The target is DNA polymerase III subunit psi from Enterobacteriaceae.

Target sequence: MQGEIAIAIPAHVRLVMVANDLPALTDPLVSDVLRALTVSPDQVLQLTPEKIAMLPQGSRCNSWRLGTDEPLSLEGAQVASPALTELRANPTARAALWQQICTYEHDFFPRND

Starting nanobody, numbered sequentially along its chain: EVQLVESGGRLVRTGGSLRLSCAASGFTSSIIFIGWFRQAPGKEREVVAAIFSISGLTTHASFVKGRFTISRDNAKNTVYLQMNSLKPEDTAVYYCAARARRGGNPNSAKLYWGQGTQVTVSS

The predicted pose of the binder on its target:
């Protein structure tokens, strides 16, 4: 860890979204992906790659990275896609993301019944 | 009860066309996305095409190369896969799949599968 201030993932967060250009969570394609991951917009923490590096080592949260090639140092399920603009334009990139999500045939986010 | 019922798989010649249908029923909550996977003998199941509900955008695998088109008839709650220019490599069991919210829990989703329909492309 470098720097004086560590940030922490709030308890209500179910998904960390990482992108250089963070998208609006109301975007229809983003909404489709969040629903597929069983995450509501109020459970998303959006971070840039610079901010993700400020998390404590061993932090745990499922994540979706957009437009970054390096795996995140987060524990938990990770899915990856190109940046939203490319994802919107490229049906093959969308298929690759869907393939990743579907490796979890059952919920990979626990239910609260 | 939630069901996905595929139909349309059969034997066709190389270069032929085929249309697969998937009728979805019993979903009390909205389908998040629906589409097609395939599995050839000795291979892993792979995505073919799908439609996302809110954006309306479609997906397709790179091997499709413009030969397959996915479409949806919302009135009939049915999704179609039009397959043209078929090759022997397309021989596989084709599965309809949908991700939808589980009943009683709006924050949970499940991936539902149909029984599969066999497509065989002869040389």
């Amino acid at each position: 860890m470098q720097g004086e201030i560590a940030i922490a993932i709030p308890a209500h967060v179910r998904l960390v979204m990482v992108a250089n250009d963070l998208p609006a969570l109301t975007d229809p394609l983003v909404s489709d992906v969040l629903r597929a991951l069983t995450v509501s917009p109020d459970q998303v923490l959006q971070l840039t790659p610079e901010k993700i590096a400020m998390l404590p080592q061993g932090s745990r949260c499922n994540s979706w990275r957009l437009g970054t090639d390096e795996p995140l140092s987060l524990e938990g399920a990770q899915v990856a896609s190109p940046a939203l603009t490319e994802l919107r334009a490229n049906p093959t990139a969308r298929a690759a993301l869907w393939q990743q999500i579907c490796t979890y045939e059952h919920d990979f986010f626990p239910r609260n019944d | 009860e939630v069901q996905l019922v595929e139909s349309g798989g059969r034997l066709v010649r190389t270069g032929g066309s085929l249309r697969l249908s998937c009728a979805a029923s019993g979903f009390t909550s909205s389908i998040i996305f629906i589409g097609w996977f395939r599995q050839a003998p000795g291979k892993e199941r792979e995505v073919v095409a799908a439609i996302f509900s809110i954006s309306g955008l479609t997906t397709h695998a790179s091997f499709v190369k413009g030969r397959f088109t996915i479409s949806r008839d919302n009135a009939k709650n049915t999704v179609y896969l039009q397959m043209n220019s078929l090759k022997p490599e397309d021989t596989a069991v084709y599965y309809c799949a949908a991700r939808a919210r589980r009943g009683g829990n709006p924050n949970s989703a499940k991936l539902y599968w149909g029984q599969g329909t066999q497509v065989t492309v002869s040389s």

All structures and binding outcomes here are computed predictions, and none has been measured.

## Trial 1

The binder mutations G56D and L57K would impair predicted recognition of the target. True?

True, and severely, so the starting design remains the running best. In CDR2, L57 rests against target L29, R88 and R94, and lysine may be repelled by those arginines. The variant has no reliable pose to confirm this.

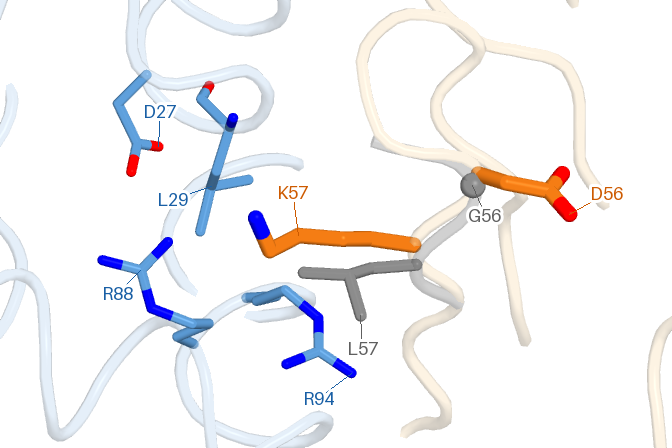
L57K and G56D, overlaid on the earlier pose near target L29, R88 and R94, with old side chains gray, new ones orange and target residues blue. In every panel, a dashed line is a polar contact in that particular model; the description keeps to bonds found in a majority of the models.

## Trial 2

Do S53I and L57F bring about stronger predicted binding than the running best?

No, modelled binding is about equal. Phenylalanine keeps leucine's contacts with target L29 and R94, suggesting that another hydrophobic residue fits here. Binder positions 53 and 54 lose backbone hydrogen bonds to target D32 without evident net cost.

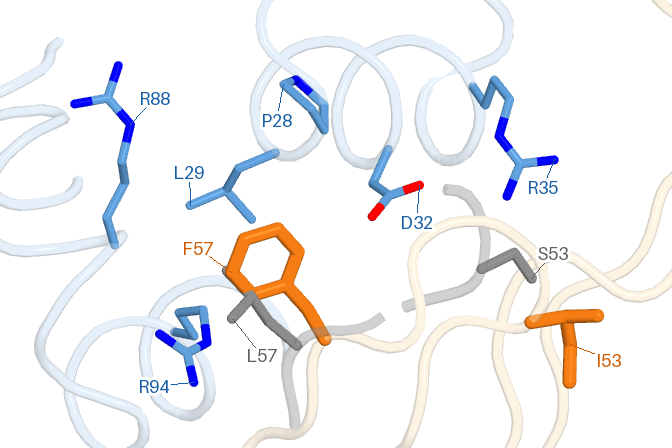
S53I and L57F near target L29, D32 and R94.

## Trial 3

Is the interaction likely to be reinforced by I54L and L57F?

No, it is predicted to stay much the same. F57 preserves leucine's contacts. L54 keeps its backbone bond to target D32 but loses isoleucine's packing against target P28, S31, D32 and R35, which may therefore be dispensable.

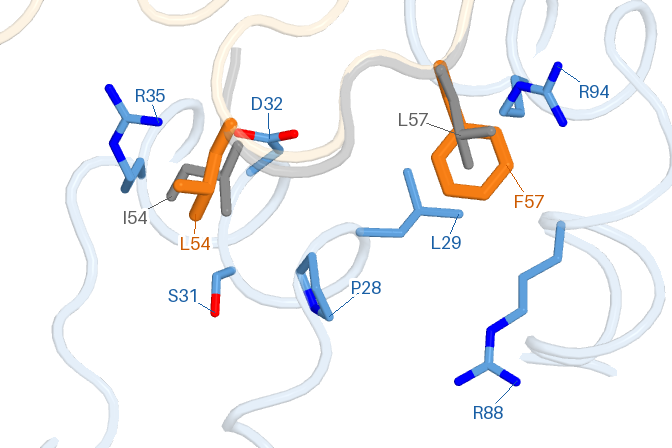
I54L and L57F beside target P28, L29, D32 and R94.

## Trial 4

F33Y with S55G would impair predicted recognition. True?

True, computed recognition suffers. F33 in CDR1 lies against target A36 and W98, while the binder's S55 side chain hydrogen-bonds to target D32. Adding a hydroxyl at 33 or removing one at 55 could be responsible, but the new contacts are uncertain.

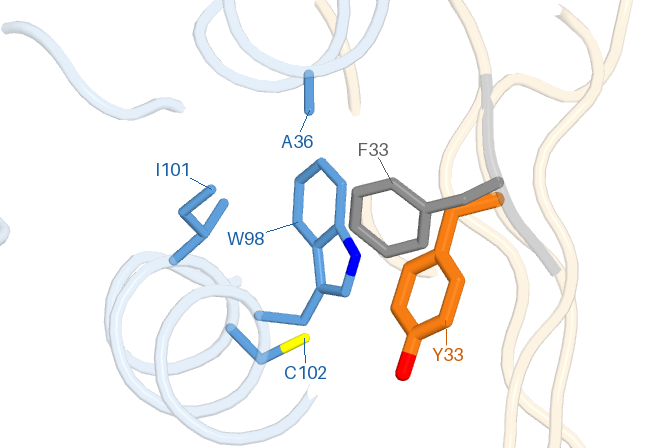
F33Y near target A36 and W98.

## Trial 5

Do I32L and F33Y strengthen modelled binding?

No, predicted binding weakens, and no dependable pose emerges. The binder's I32 originally touches target R35 and A36. This setback shares F33Y with the previous one, suggesting that tyrosine fits poorly near target W98, although neither trial isolates it.

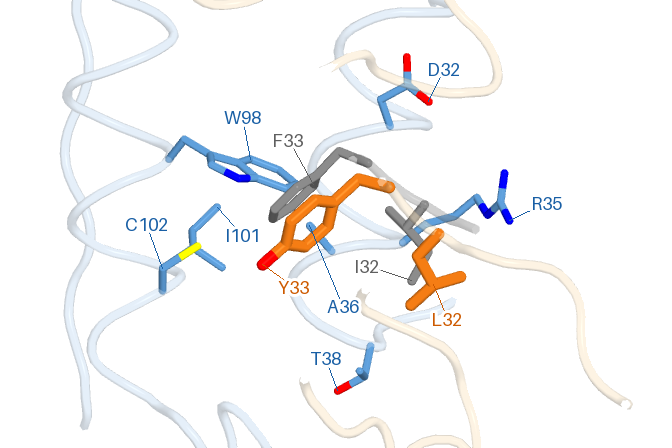
I32L and F33Y beside target R35, A36 and W98.

## Trial 6

Are T58F and R99Y likely to reinforce the interaction?

No, they are predicted to undermine it. T58 bonds to target R94 through its backbone, while R99 in CDR3 hydrogen-bonds to the backbone of target A36 and Y104. Tyrosine probably cannot reproduce arginine's bridging, though the variant's placement is unresolved.

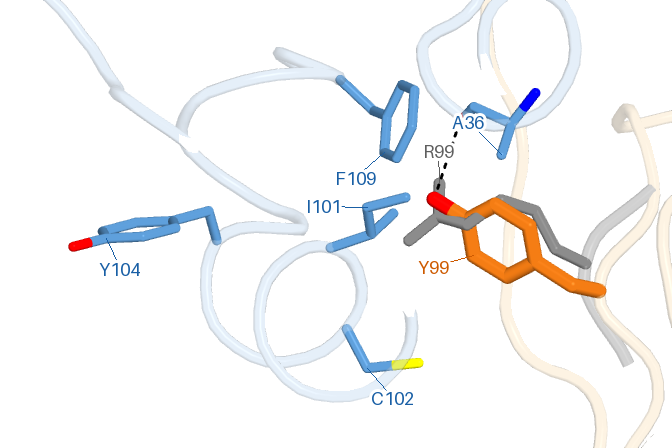
R99Y near target A36, I101 and Y104.

## Trial 7

F52R with R99M would impair predicted recognition. True?

True, the computed loss is large, with no trustworthy pose. F52 in CDR2 sits against target L29, D32 and R94. Arginine puts a charge in place of that ring, and methionine cannot donate the hydrogen bonds of binder R99. Either could hurt.

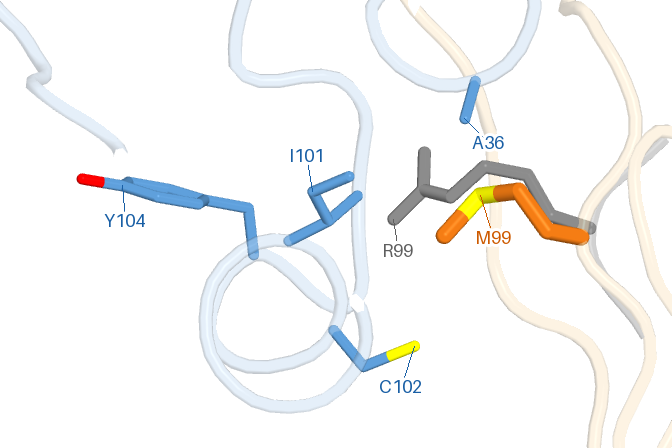
R99M, overlaid on the earlier pose near target A36 and Y104.

## Trial 8

Do S55F and T59D produce stronger predicted binding?

No, modelled binding is far weaker and the pose uncertain. Phenylalanine lacks the hydroxyl that S55 offers target D32 and may crowd target P28 and L29. Aspartate may also disturb the packing of T59 against target R94 and A95.

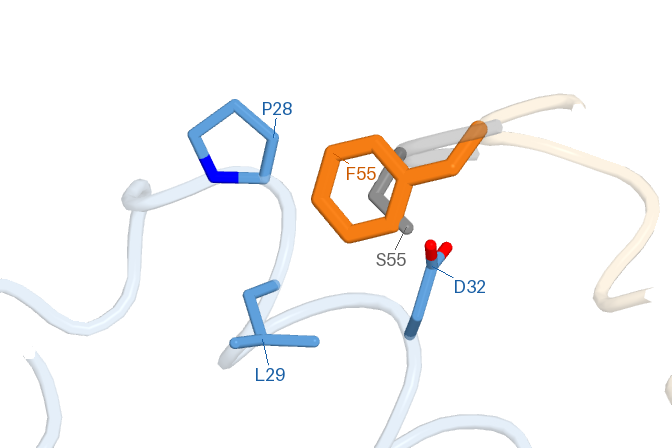
S55F beside target P28, L29 and D32.

## Trial 9

Is the interaction likely to be reinforced by G35Q and R102S?

No, it is predicted to deteriorate sharply. The binder's G35 only grazes target W98, perhaps in a space too tight for a side chain. Serine also cannot keep R102's salt bridge to target D107. The new contacts cannot be assigned reliably.

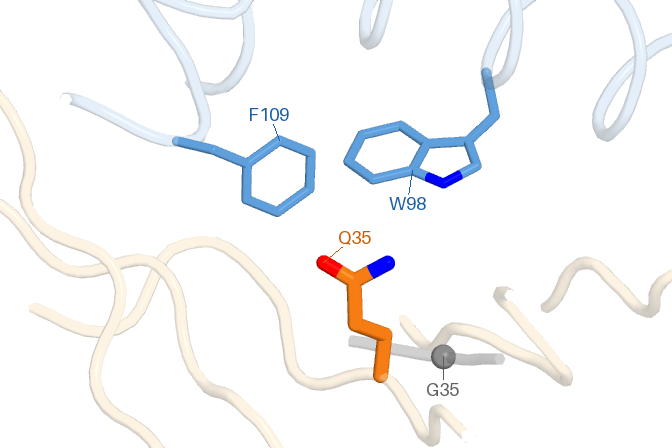
G35Q near target W98 and F109.

## Trial 10

I54H with T59W would impair predicted recognition. True?

True, computed recognition falls steeply. Histidine is more polar than the isoleucine lying along target P28, S31, D32 and R35, and tryptophan may be too large beside target R94 and A95. Without a credible pose, both explanations are tentative.

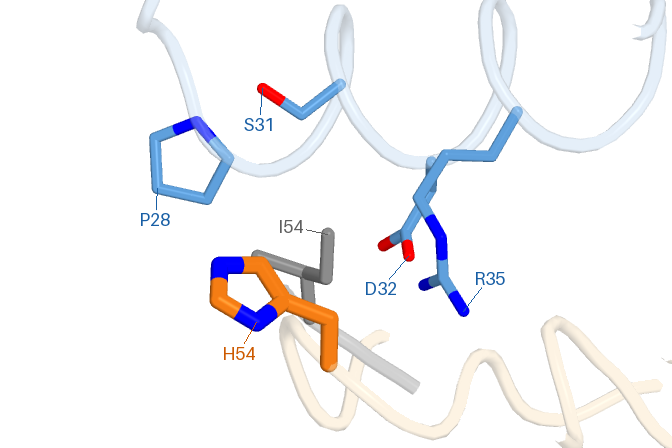
I54H, overlaid on the earlier pose near target P28, S31, D32 and R35.

## Trial 11

Do S30G and G56N give stronger predicted binding than the running best?

No, the two designs are modelled as roughly equal. Glycine loses serine's faint contact with target R35, while N56 merely brushes target D32, as glycine does. Both binder positions appear peripheral.

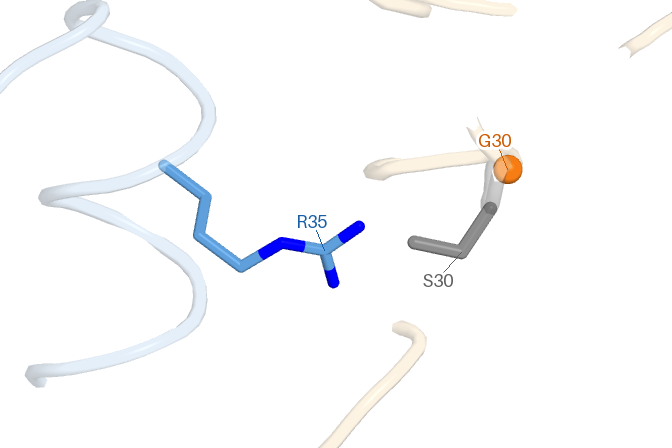
S30G near target R35.

## Trial 12

Are S30E and R102Y likely to reinforce the interaction?

No, little change is predicted. E30 gains a salt bridge to target R35, but target D107 loses its salt bridge with binder R102 and its hydrogen bond with binder S108. These changes may cancel, or each may matter little.

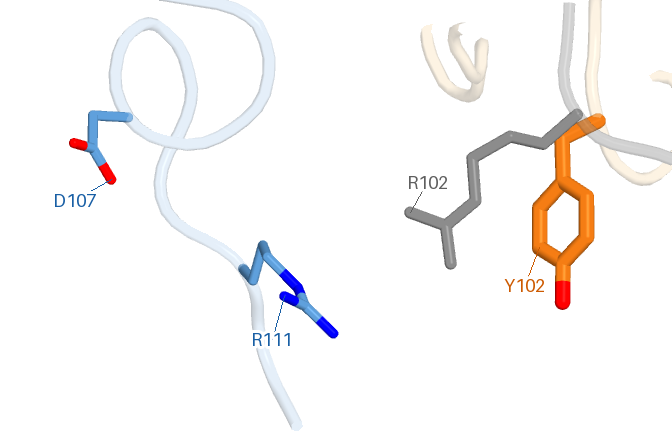
R102Y near target D107 and R111.

## Trial 13

G35L with L57D would impair predicted recognition. True?

True, the predicted damage is large, and the pose is unreliable. Leucine at 35 may crowd target W98, as suspected for glutamine. Position 57 tolerates phenylalanine, whereas both charges accompany steep losses, suggesting that it needs hydrophobic packing despite the nearby target arginines.

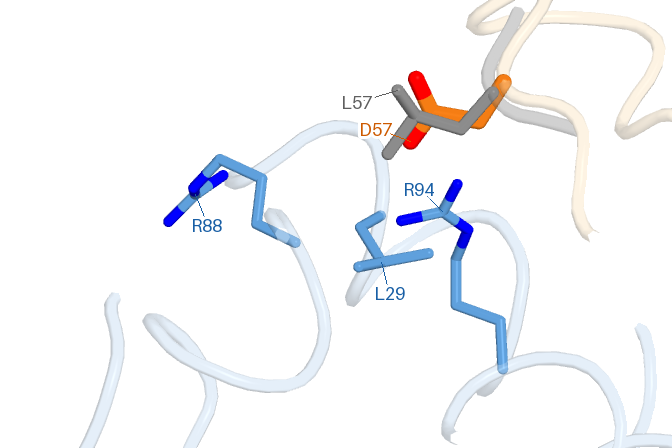
L57D, overlaid on the earlier pose near target L29, R88 and R94.

## Trial 14

Do R101F and L111N bring about stronger predicted binding?

Yes, modelled binding is far stronger, and both CDR3 mutations enter the running best. R101 has no stable contact, whereas F101 lies against target R35, perhaps replacing charge repulsion with ring packing.

N111 retains leucine's packing against target C102 and E105 and its backbone bond to the latter. Its amide adds hydrogen bonds to target E105 and the backbone of target C102, which leucine's side chain cannot make. Binder W113 also gains a bond to target E105. Either mutation, or both, may drive the gain.

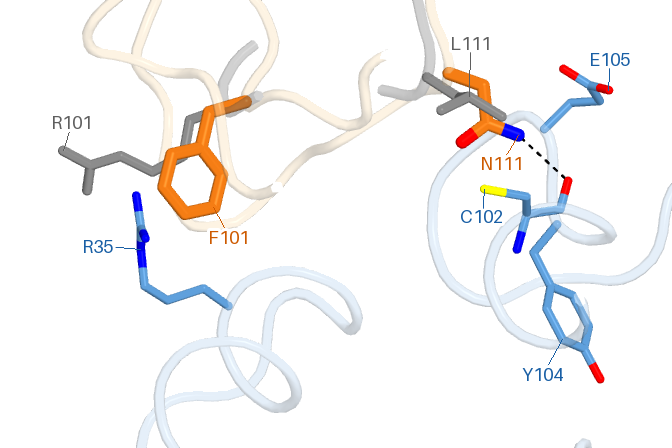
R101F and L111N with target R35, C102 and E105.

## Trial 15

Is the interaction likely to be reinforced by I32L and F33T?

Yes, reinforcement is predicted, and both mutations carry forward. L32 keeps target R35 but loses target A36, and T33 retains only target W98 among phenylalanine's partners. Lost contacts alone do not explain an improvement. However, binder R99 now reaches target W98, so a smaller residue at 33 may let its neighbors settle closer.

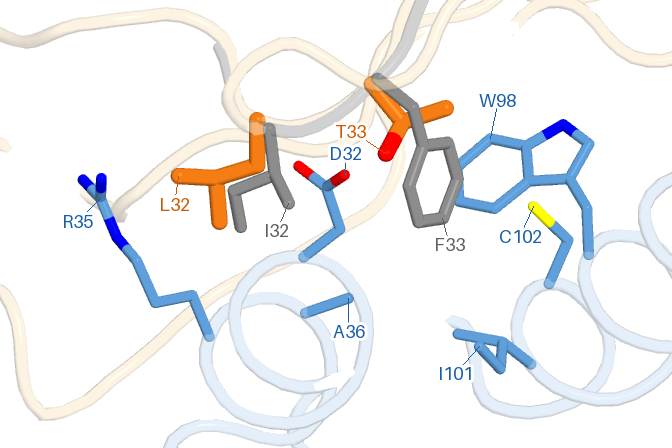
I32L and F33T near target R35, A36 and W98.

## Trial 16

S55Y with R102H would impair predicted recognition. True?

True, computed recognition is much poorer, so neither is kept. Y55 preserves packing against target P28 and L29 and the backbone bond to target D32, but loses serine's side-chain bond to that aspartate. Binder F52, S53 and I54 also shed contacts. R102 is only marginally engaged in the running best and H102 has no stable contact, making position 55 the likelier cause.

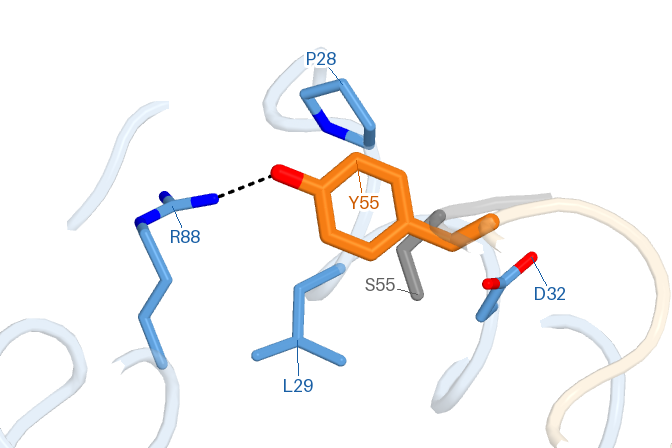
S55Y beside target P28, L29 and D32.

## Trial 17

Do T33A and G103N give stronger predicted binding than the running best?

Yes, modelled binding strengthens, and both are kept. Like threonine, A33 touches target W98, and binder R45 regains a backbone hydrogen bond to target Q99 that was lost in trial 15. Position 103 has no lasting contact before or after. A preference for small residues at 33 fits, though N103 could influence the shape of CDR3.

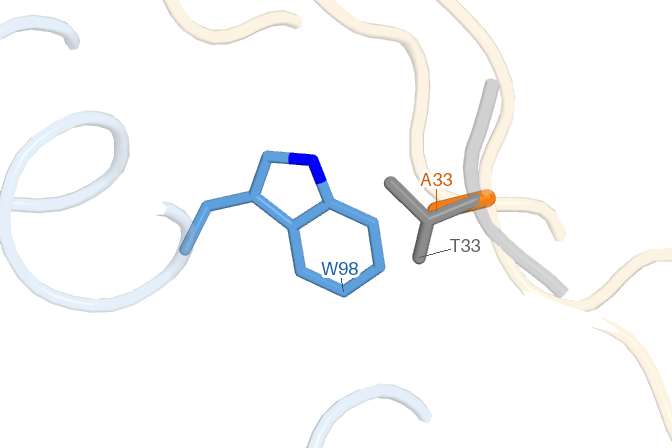
T33A beside target W98.

## What the target wants

The best design overall comes from trial 17. It carries I32L, F33A, R101F, G103N and L111N, and is predicted to bind far better than the start.

Final sequence: EVQLVESGGRLVRTGGSLRLSCAASGFTSSILAIGWFRQAPGKEREVVAAIFSISGLTTHASFVKGRFTISRDNAKNTVYLQMNSLKPEDTAVYYCAARAFRNGNPNSAKNYWGQGTQVTVSS

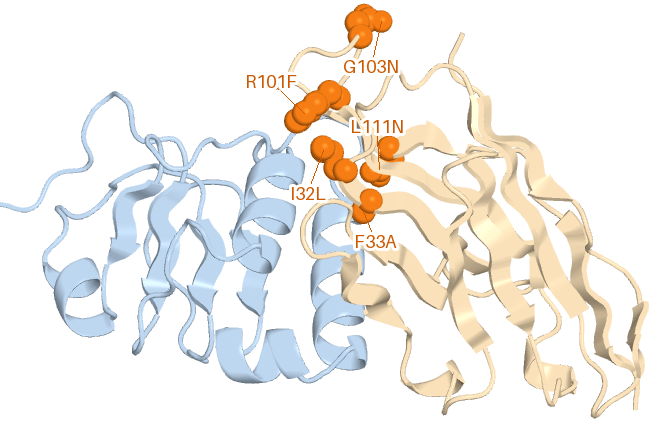
The final complex, with the target pale blue, the binder pale orange and side chains that differ from the start as orange spheres.

In CDR2, the predictions favor hydrophobic residues at 52 and 57 against target L29 and R94, with serine at 55 hydrogen-bonding to target D32. Around target W98, they favor a small residue at binder position 33 and glycine at 35. Nearby, framework F37 and V47 supply packing, and binder R99 bonds to the target backbone. In CDR3, they favor an aromatic residue at 101 against target R35, together with asparagine at 111 bonding to target C102 and E105.

The predictions disfavor binders with tyrosine at 33, larger residues at 35, charge at 57, or the tested replacements for F52, S55, T59 and R99. Because every trial pairs mutations, each of these single-position preferences remains an inference.